Student: The target is a 5'-nucleotidase from Oomycota, with this sequence: MSLAPQSVLRRWTKAHDLLIEYKLTKQQIVDAVAQSDLTFRAGFHELFGLLTRANVPVLIFSAGLYDVIHAVLEKEYKALSNEESTAAPATPSNLHVVSNMMHFDEATGAITGFDGKLIHSFNKNASVVLDTPFWKQCQLEQRRNILLLGDSRSDFKMANGLDFHDDEILRVGFLNTHVDDALDEYLTAYDVVLTHDASLLPIEALMQQLERAAK

The starting minibinder is: MSENWIILKVGKNKPVGVRYIDEEKAEEALEKFNAKRDDDDDDEWSESELENFASLILELYGIDSDVIVLLS

The two are predicted to dock like this:
Amino acid sequence: MSLAPQSVLRRWTKAHDLLIEYKLTKQQIVDAVAQSDLTFRAGFHELFGLLTRANVPVLIFSAGLYDVIHAVLEKEYKALSNEESTAAPATPSNLHVVSNMMHFDEATGAITGFDGKLIHSFNKNASVVLDTPFWKQCQLEQRRNILLLGDSRSDFKMANGLDFHDDEILRVGFLNTHVDDALDEYLTAYDVVLTHDASLLPIEALMQQLERAAK
Amino acid sequence: MSENWIILKVGKNKPVGVRYIDEEKAEEALEKFNAKRDDDDDDEWSESELENFASLILELYGIDSDVIVLLS
């Protein structure tokens, strides 16, 4: 059962209904992303390149829009790919995205609805993750630790309900704004708090040392 | 819990909080981090600060390479 307040559910449902009424198309999303400055946090190429080379399972877990995230990922991976390759860039097999996925009409390309249960800040946890192919793969690999990277007051809960103890999870919070006001709250929720729009390079450095130690 | 963390200063004094359980380990790690830090006015993490941060986290947390990454 969702624990979200009814007012939150109504706002997310209204936002999704407006997208359907607008008849947003998949091509419009792709074009908007291509023309935009939308990108992931600085250090994305460095960290995700390392994670792919080391075959570390990665989940981008978002209450936003899958199709936007996917378009941004394709844009970023084109930037990483060899220009001599004629193959369309593919999201690497270690990288998974779970978010609110749109359905599109085959004939018009316009959105007709959303796949599955609404994901929002209050249910972005194990109740969504457990039934994913990502999680099934992680269980087969018997991974013992979680590195959680969150940028909101509620993201530290993303691993809640997974069968891991708190000492098996390292929670890193990115506190971009209102640092003086919010730092104490982030420190109660996260194990490490990076401030002022920090890049992913500290996380890459951590992963580099973890990979070296694994030998 | 609110008094169980280290506050690192990186670049131009941007705070970075790191939680700890073992106070003696935390004090030792902080001394190592501060002894190696660059003295500059750049807003970005230096290579030595990145290495020192990673070493500090591994000293305090004991996480290993069998990791799953979740990000928002």

Tutor: Every structure here, and every verdict on whether binding rises, falls or holds, is computed rather than measured.

Student: True or false: mutating the binder's tyrosine 61 to phenylalanine and leucine 70 to isoleucine would improve predicted binding.

Tutor: True, and this variant becomes the incumbent. Binder Phe61 keeps tyrosine's contacts with target Leu170 and Asp191. Ile70, in the third strand, keeps the backbone pairing and touches target Met158 instead of Ala159. Its branching may suit a strand, but either mutation could be responsible.

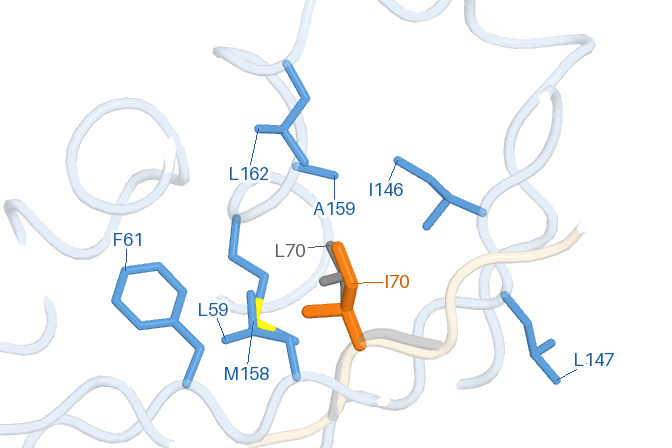
Leucine 70 to isoleucine, old side chain gray and new orange, with target residues including Leu59, Ile146 and Met158 in blue. Throughout, dashed lines are the polar contacts of just the one model drawn; the discussion ignores those that don't recur across predictions.

Student: Do proline 15 to isoleucine and isoleucine 68 to histidine make the modelled association less stable?

Tutor: Yes, far less. In the third strand, His68 loses isoleucine's contacts with target Phe134 and Trp135, an aromatic patch that probably prefers a nonpolar partner. In the second, Ile15 adds a backbone hydrogen bond to target Thr195 but leaves His196.

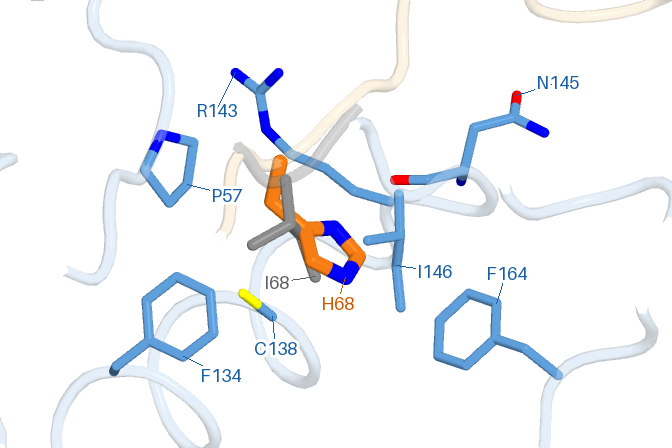
Isoleucine 68 to histidine, near target Phe134, Cys138 and Arg143.

Student: True or false: with arginine 19 to isoleucine and valine 69 to alanine, predicted binding is less tight than the incumbent's.

Tutor: True, much less tight. Ile19 loses arginine's salt bridge and backbone pairing with target Asp191. Ala69 stays paired but no longer reaches target Leu51 or Leu147, probably leaving a hydrophobic gap.

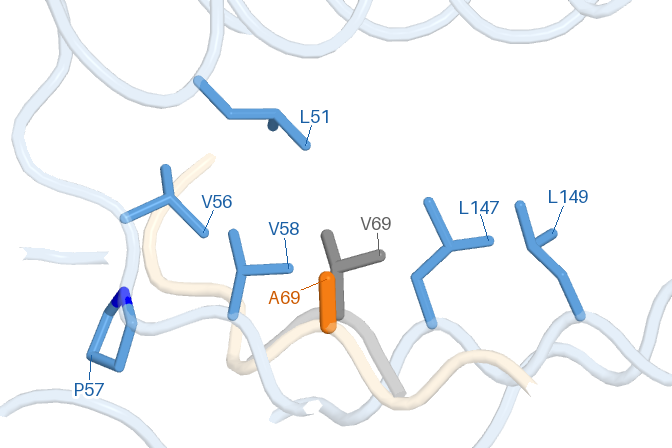
Valine 69 to alanine, near target Leu51, Val58 and Leu147.

Student: Would a variant with leucine 50 to methionine and aspartate 64 to histidine outperform the incumbent?

Tutor: No, it is predicted to underperform. Met50, in the second helix, still rests against target Leu201 and Pro202, and the loop's His64 keeps the backbone hydrogen bond to target Asn145. These contacts don't explain the decline.

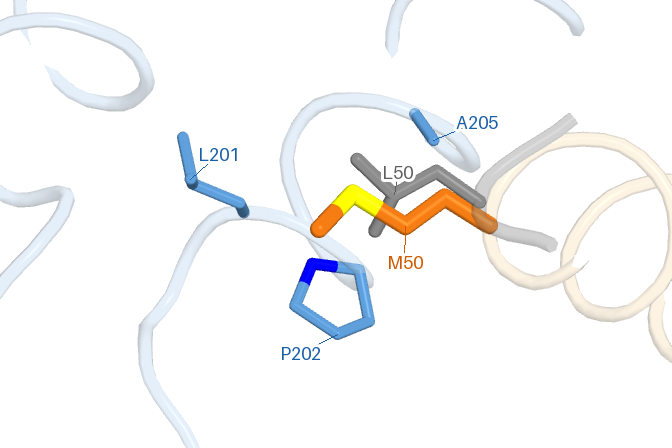
Leucine 50 to methionine, near target Leu201, Pro202 and Ala205.

Student: Do valine 18 to arginine and phenylalanine 53 to isoleucine destabilize the modelled complex?

Tutor: Yes, greatly. Phe53 reaches from the second helix to target Val192, Leu194 and Pro202, whereas the shorter isoleucine makes no lasting contact. Position 18 has little contact to lose, though arginine may disturb its strand, since binder Lys14 and Pro15 let go of target His196.

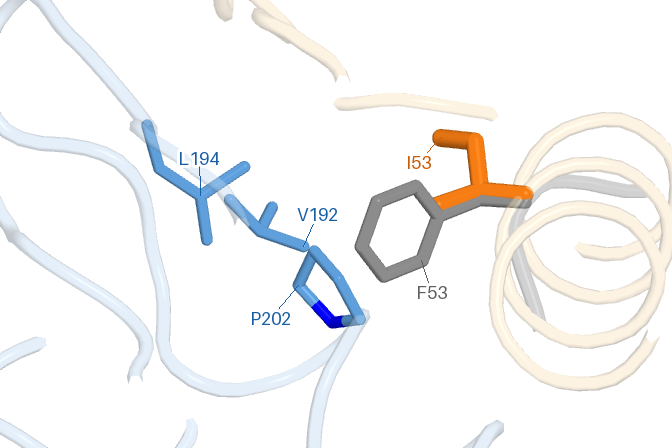
Phenylalanine 53 to isoleucine, near target Val192, Leu194 and Pro202.

Student: True or false: leucine 50 to lysine with isoleucine 70 to tyrosine loosens predicted binding.

Tutor: True. Lys50 keeps leucine's contacts but brings a charge beside the target's nonpolar Leu201 and Pro202. Tyr70 additionally reaches target Leu148, Ala159 and Leu162, while its neighbor Leu71 loses target Ile60, which may signal crowding.

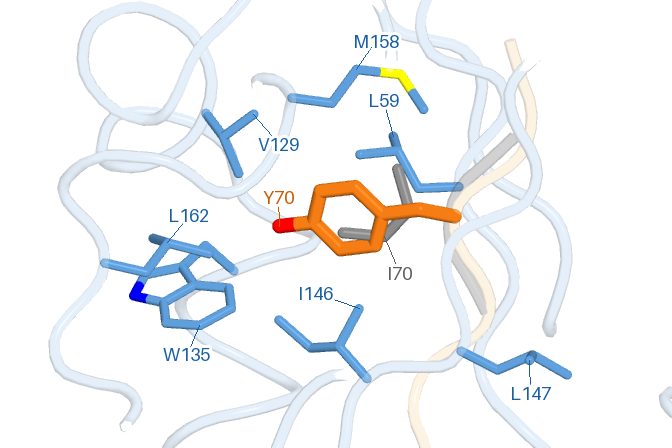
Isoleucine 70 to tyrosine, near target Leu59, Met158 and Leu162.

Student: Would phenylalanine 53 to leucine with alanine 54 to lysine beat the incumbent?

Tutor: No, its predicted binding is far weaker. Leu53 only grazes the patch the ring covers. Lys54 puts a positive charge near target Arg212, and binder Glu51 loses its salt bridge to that arginine. Lost packing and repulsion may both contribute.

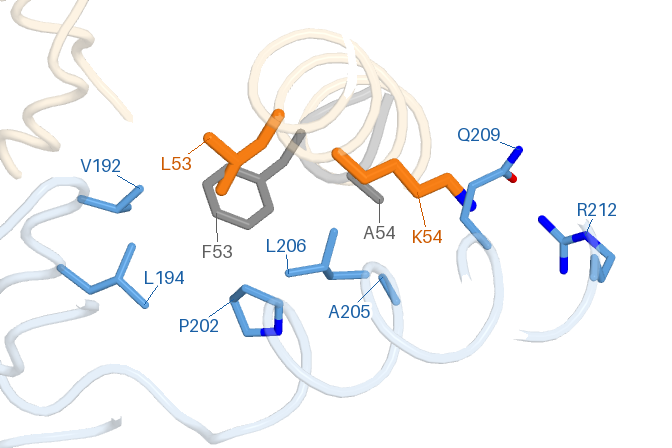
Alanine 54 to lysine and phenylalanine 53 to leucine, near target Leu194, Pro202 and Arg212.

Student: Do tryptophan 5 to tyrosine and aspartate 40 to asparagine make the modelled association less stable?

Tutor: No, it is predicted to be more stable, so both join the incumbent. Tyr5, in the first strand, still lies against target Leu187 and adds a hydrogen bond to Asp184. That plausibly helps. Loop position 40 has no persistent target contact either way, but removing its charge could also matter.

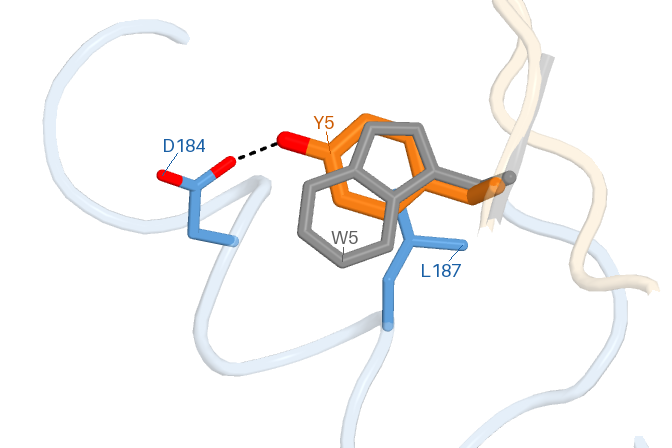
Tryptophan 5 to tyrosine, near target Asp184 and Leu187.

Student: True or false: isoleucine 57 to lysine with valine 67 to glutamine is expected to bind less tightly than this incumbent.

Tutor: True, by a wide margin. The incumbent's helical Ile57 touches target Leu206, and its third-strand Val67 touches target Asn145 and Met207. Polar replacements probably suit these largely greasy surfaces poorly, but the variant cannot be placed reliably, so its contacts are unknown.

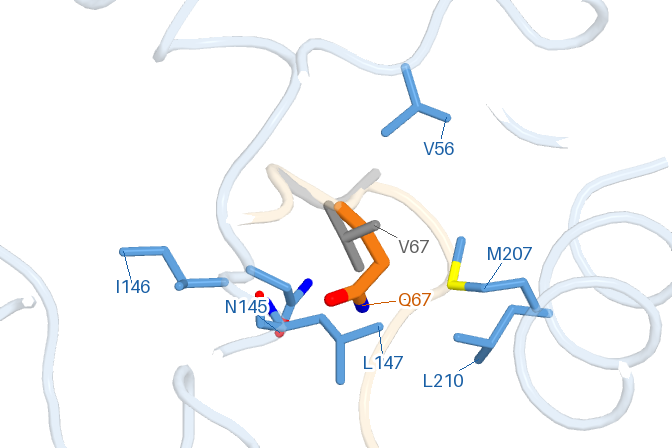
Valine 67 to glutamine, with target Asn145, Leu147 and Met207.

Student: Would proline 15 to leucine with serine 72 to tyrosine outperform the incumbent?

Tutor: No, they tie in the predictions, and the incumbent stays. At the binder's end, Tyr72 trades serine's hydrogen bonds to target Asp151 and Asp155 for broader packing, including target Phe61 and Lys124. Leu15 gains backbone pairing with target Thr195 but loses His196. Gains and losses may cancel.

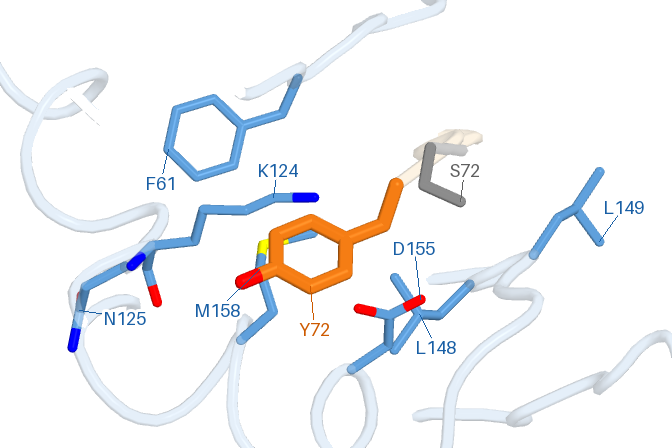
Serine 72 to tyrosine, near target Phe61, Lys124 and Asp155.

Student: Do aspartate 64 to isoleucine and leucine 71 to tryptophan lower the complex's computed stability?

Tutor: Yes, sharply. Ile64 loses the backbone hydrogen bond to target Asn145. Trp71 keeps leucine's contacts with target Phe48, Ile60 and Leu149 and adds Phe40 and Phe44. The ring may be too bulky, or the loop change may outweigh the added packing.

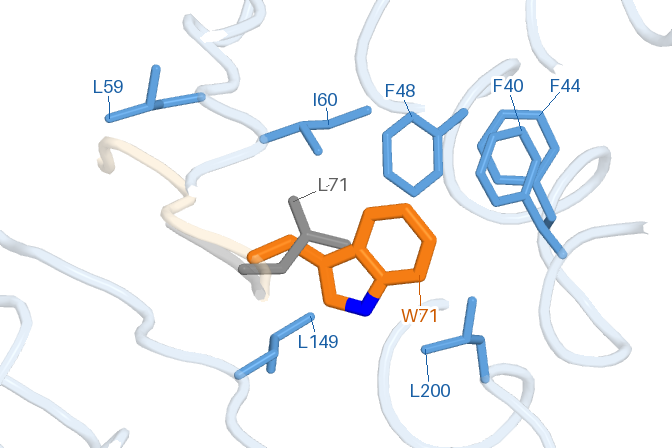
Leucine 71 to tryptophan, near target Phe40, Phe44 and Phe48.

Student: True or false: glutamate 51 to leucine with isoleucine 70 to leucine weakens predicted binding.

Tutor: True. The binder's helix loses glutamate's salt bridge to target Arg212 and its side-chain hydrogen bond to Gln209, a plausible cause. Leu70 keeps all of isoleucine's partners here, including target Met158, so that contact doesn't distinguish the two side chains.

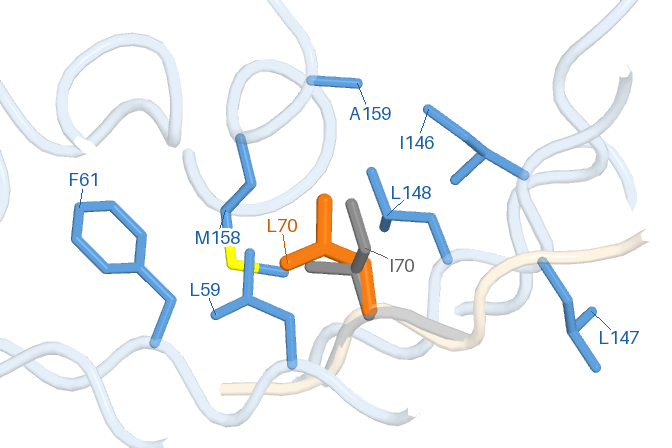
Isoleucine 70 to leucine, near target Leu59, Met158 and Ala159.

Student: Would tyrosine 5 to tryptophan with valine 16 to phenylalanine do better than the incumbent?

Tutor: No, it is predicted to bind less well. Phe16, like valine, sits against target Leu194. Trp5 touches target Asp184 without the hydrogen bond. That fits a preference for tyrosine, although neither swap at position 5 comes alone.

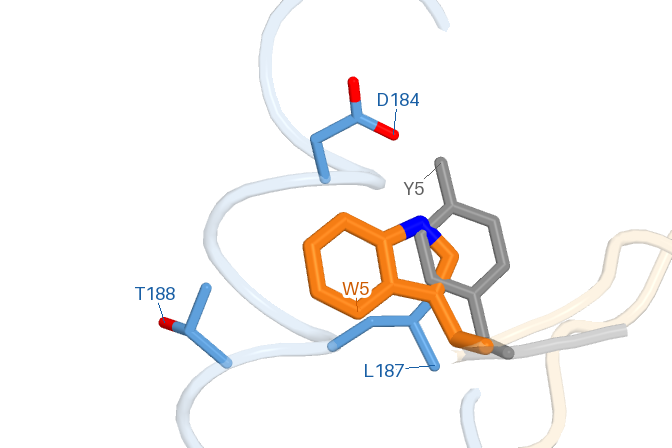
Tyrosine 5 to tryptophan, near target Asp184, Leu187 and Thr188.

Student: Do isoleucine 57 to leucine and aspartate 64 to serine make the modelled association less stable?

Tutor: Yes. Leu57 still meets target Leu206, and Ser64 even adds a hydrogen bond to target Asn145. However, binder Phe53 loses target Val192 and binder Ala54 loses target Leu206, so the helix may sit less snugly.

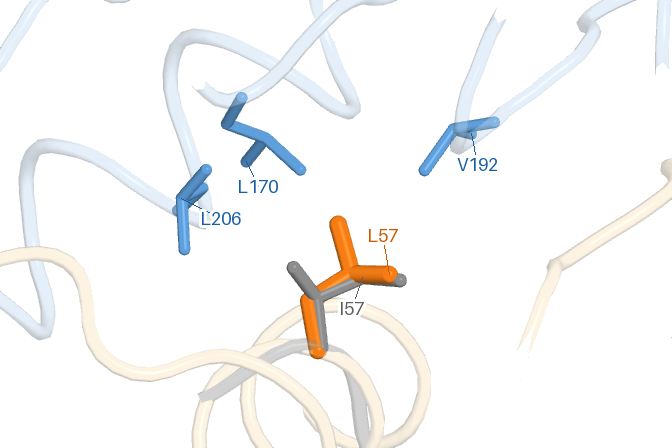
Isoleucine 57 to leucine, near target Leu170, Val192 and Leu206.

Student: True or false: arginine 19 to tyrosine with phenylalanine 61 to serine is expected to bind less tightly.

Tutor: True, far less. Arg19 forms a salt bridge with target Asp191 and hydrogen bonds to the target backbone at Leu187, Thr188 and Tyr190, and tyrosine keeps none of these. Little Ser61 only brushes target Leu170, and the binder shifts position, perhaps because two neighboring anchors go together.

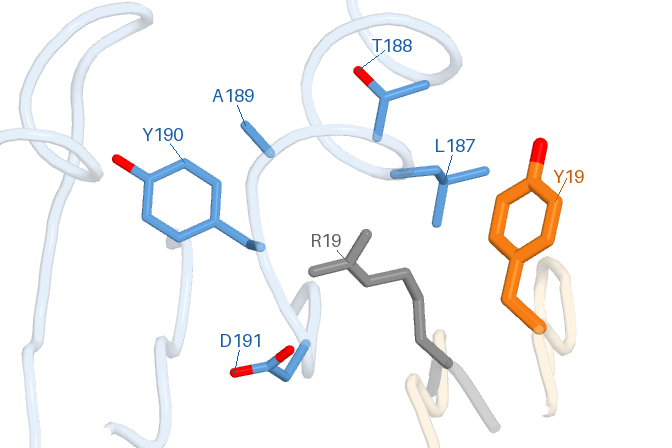
Arginine 19 to tyrosine, near target Leu187, Tyr190 and Asp191.

Student: Which design is best overall?

Tutor: The incumbent carrying Tyr5, Asn40, Phe61 and Ile70. It is predicted to bind far better than the start, with a confidently modelled interface. Its sequence is: MSENYIILKVGKNKPVGVRYIDEEKAEEALEKFNAKRDDNDDDEWSESELENFASLILELFGIDSDVIVILS

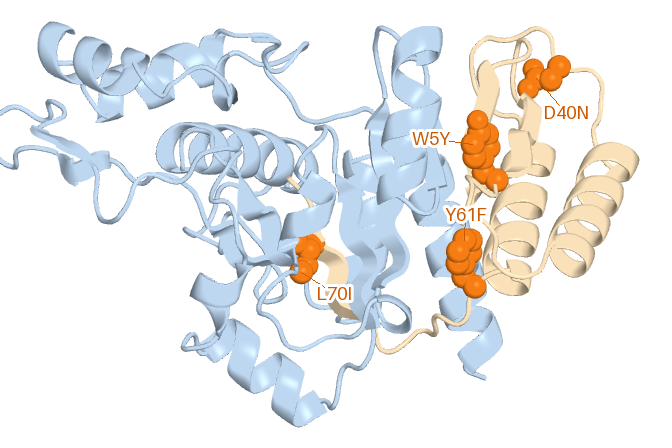
The final complex, target pale blue and binder pale orange, with side chains that differ from the start as orange spheres.

Student: So what does this target want from a binder?

Tutor: The predictions favor a binder strand at positions 67 to 71 that pairs with target backbone on both sides and carries medium-sized hydrophobic side chains: valine, isoleucine, valine, isoleucine and leucine. On the binder's helix, they favor aromatic Phe53, small Ala54 and nonpolar Leu50 and Ile57 against the surface around target Pro202 and Leu206, followed by a ring at 61 against target Leu170. The favored polar links join binder Arg19 to target Asp191, binder Glu51 to target Gln209 and Arg212, and binder Tyr5 to target Asp184.

They disfavor removing those links, shrinking binder positions 53, 61 or 69, putting polar groups on hydrophobic patches, and placing positive charge near target Arg212. Variants with large rings at 70 or 71, or without Asp64, also fall behind. Because the mutations come in pairs, each single-position preference remains an inference.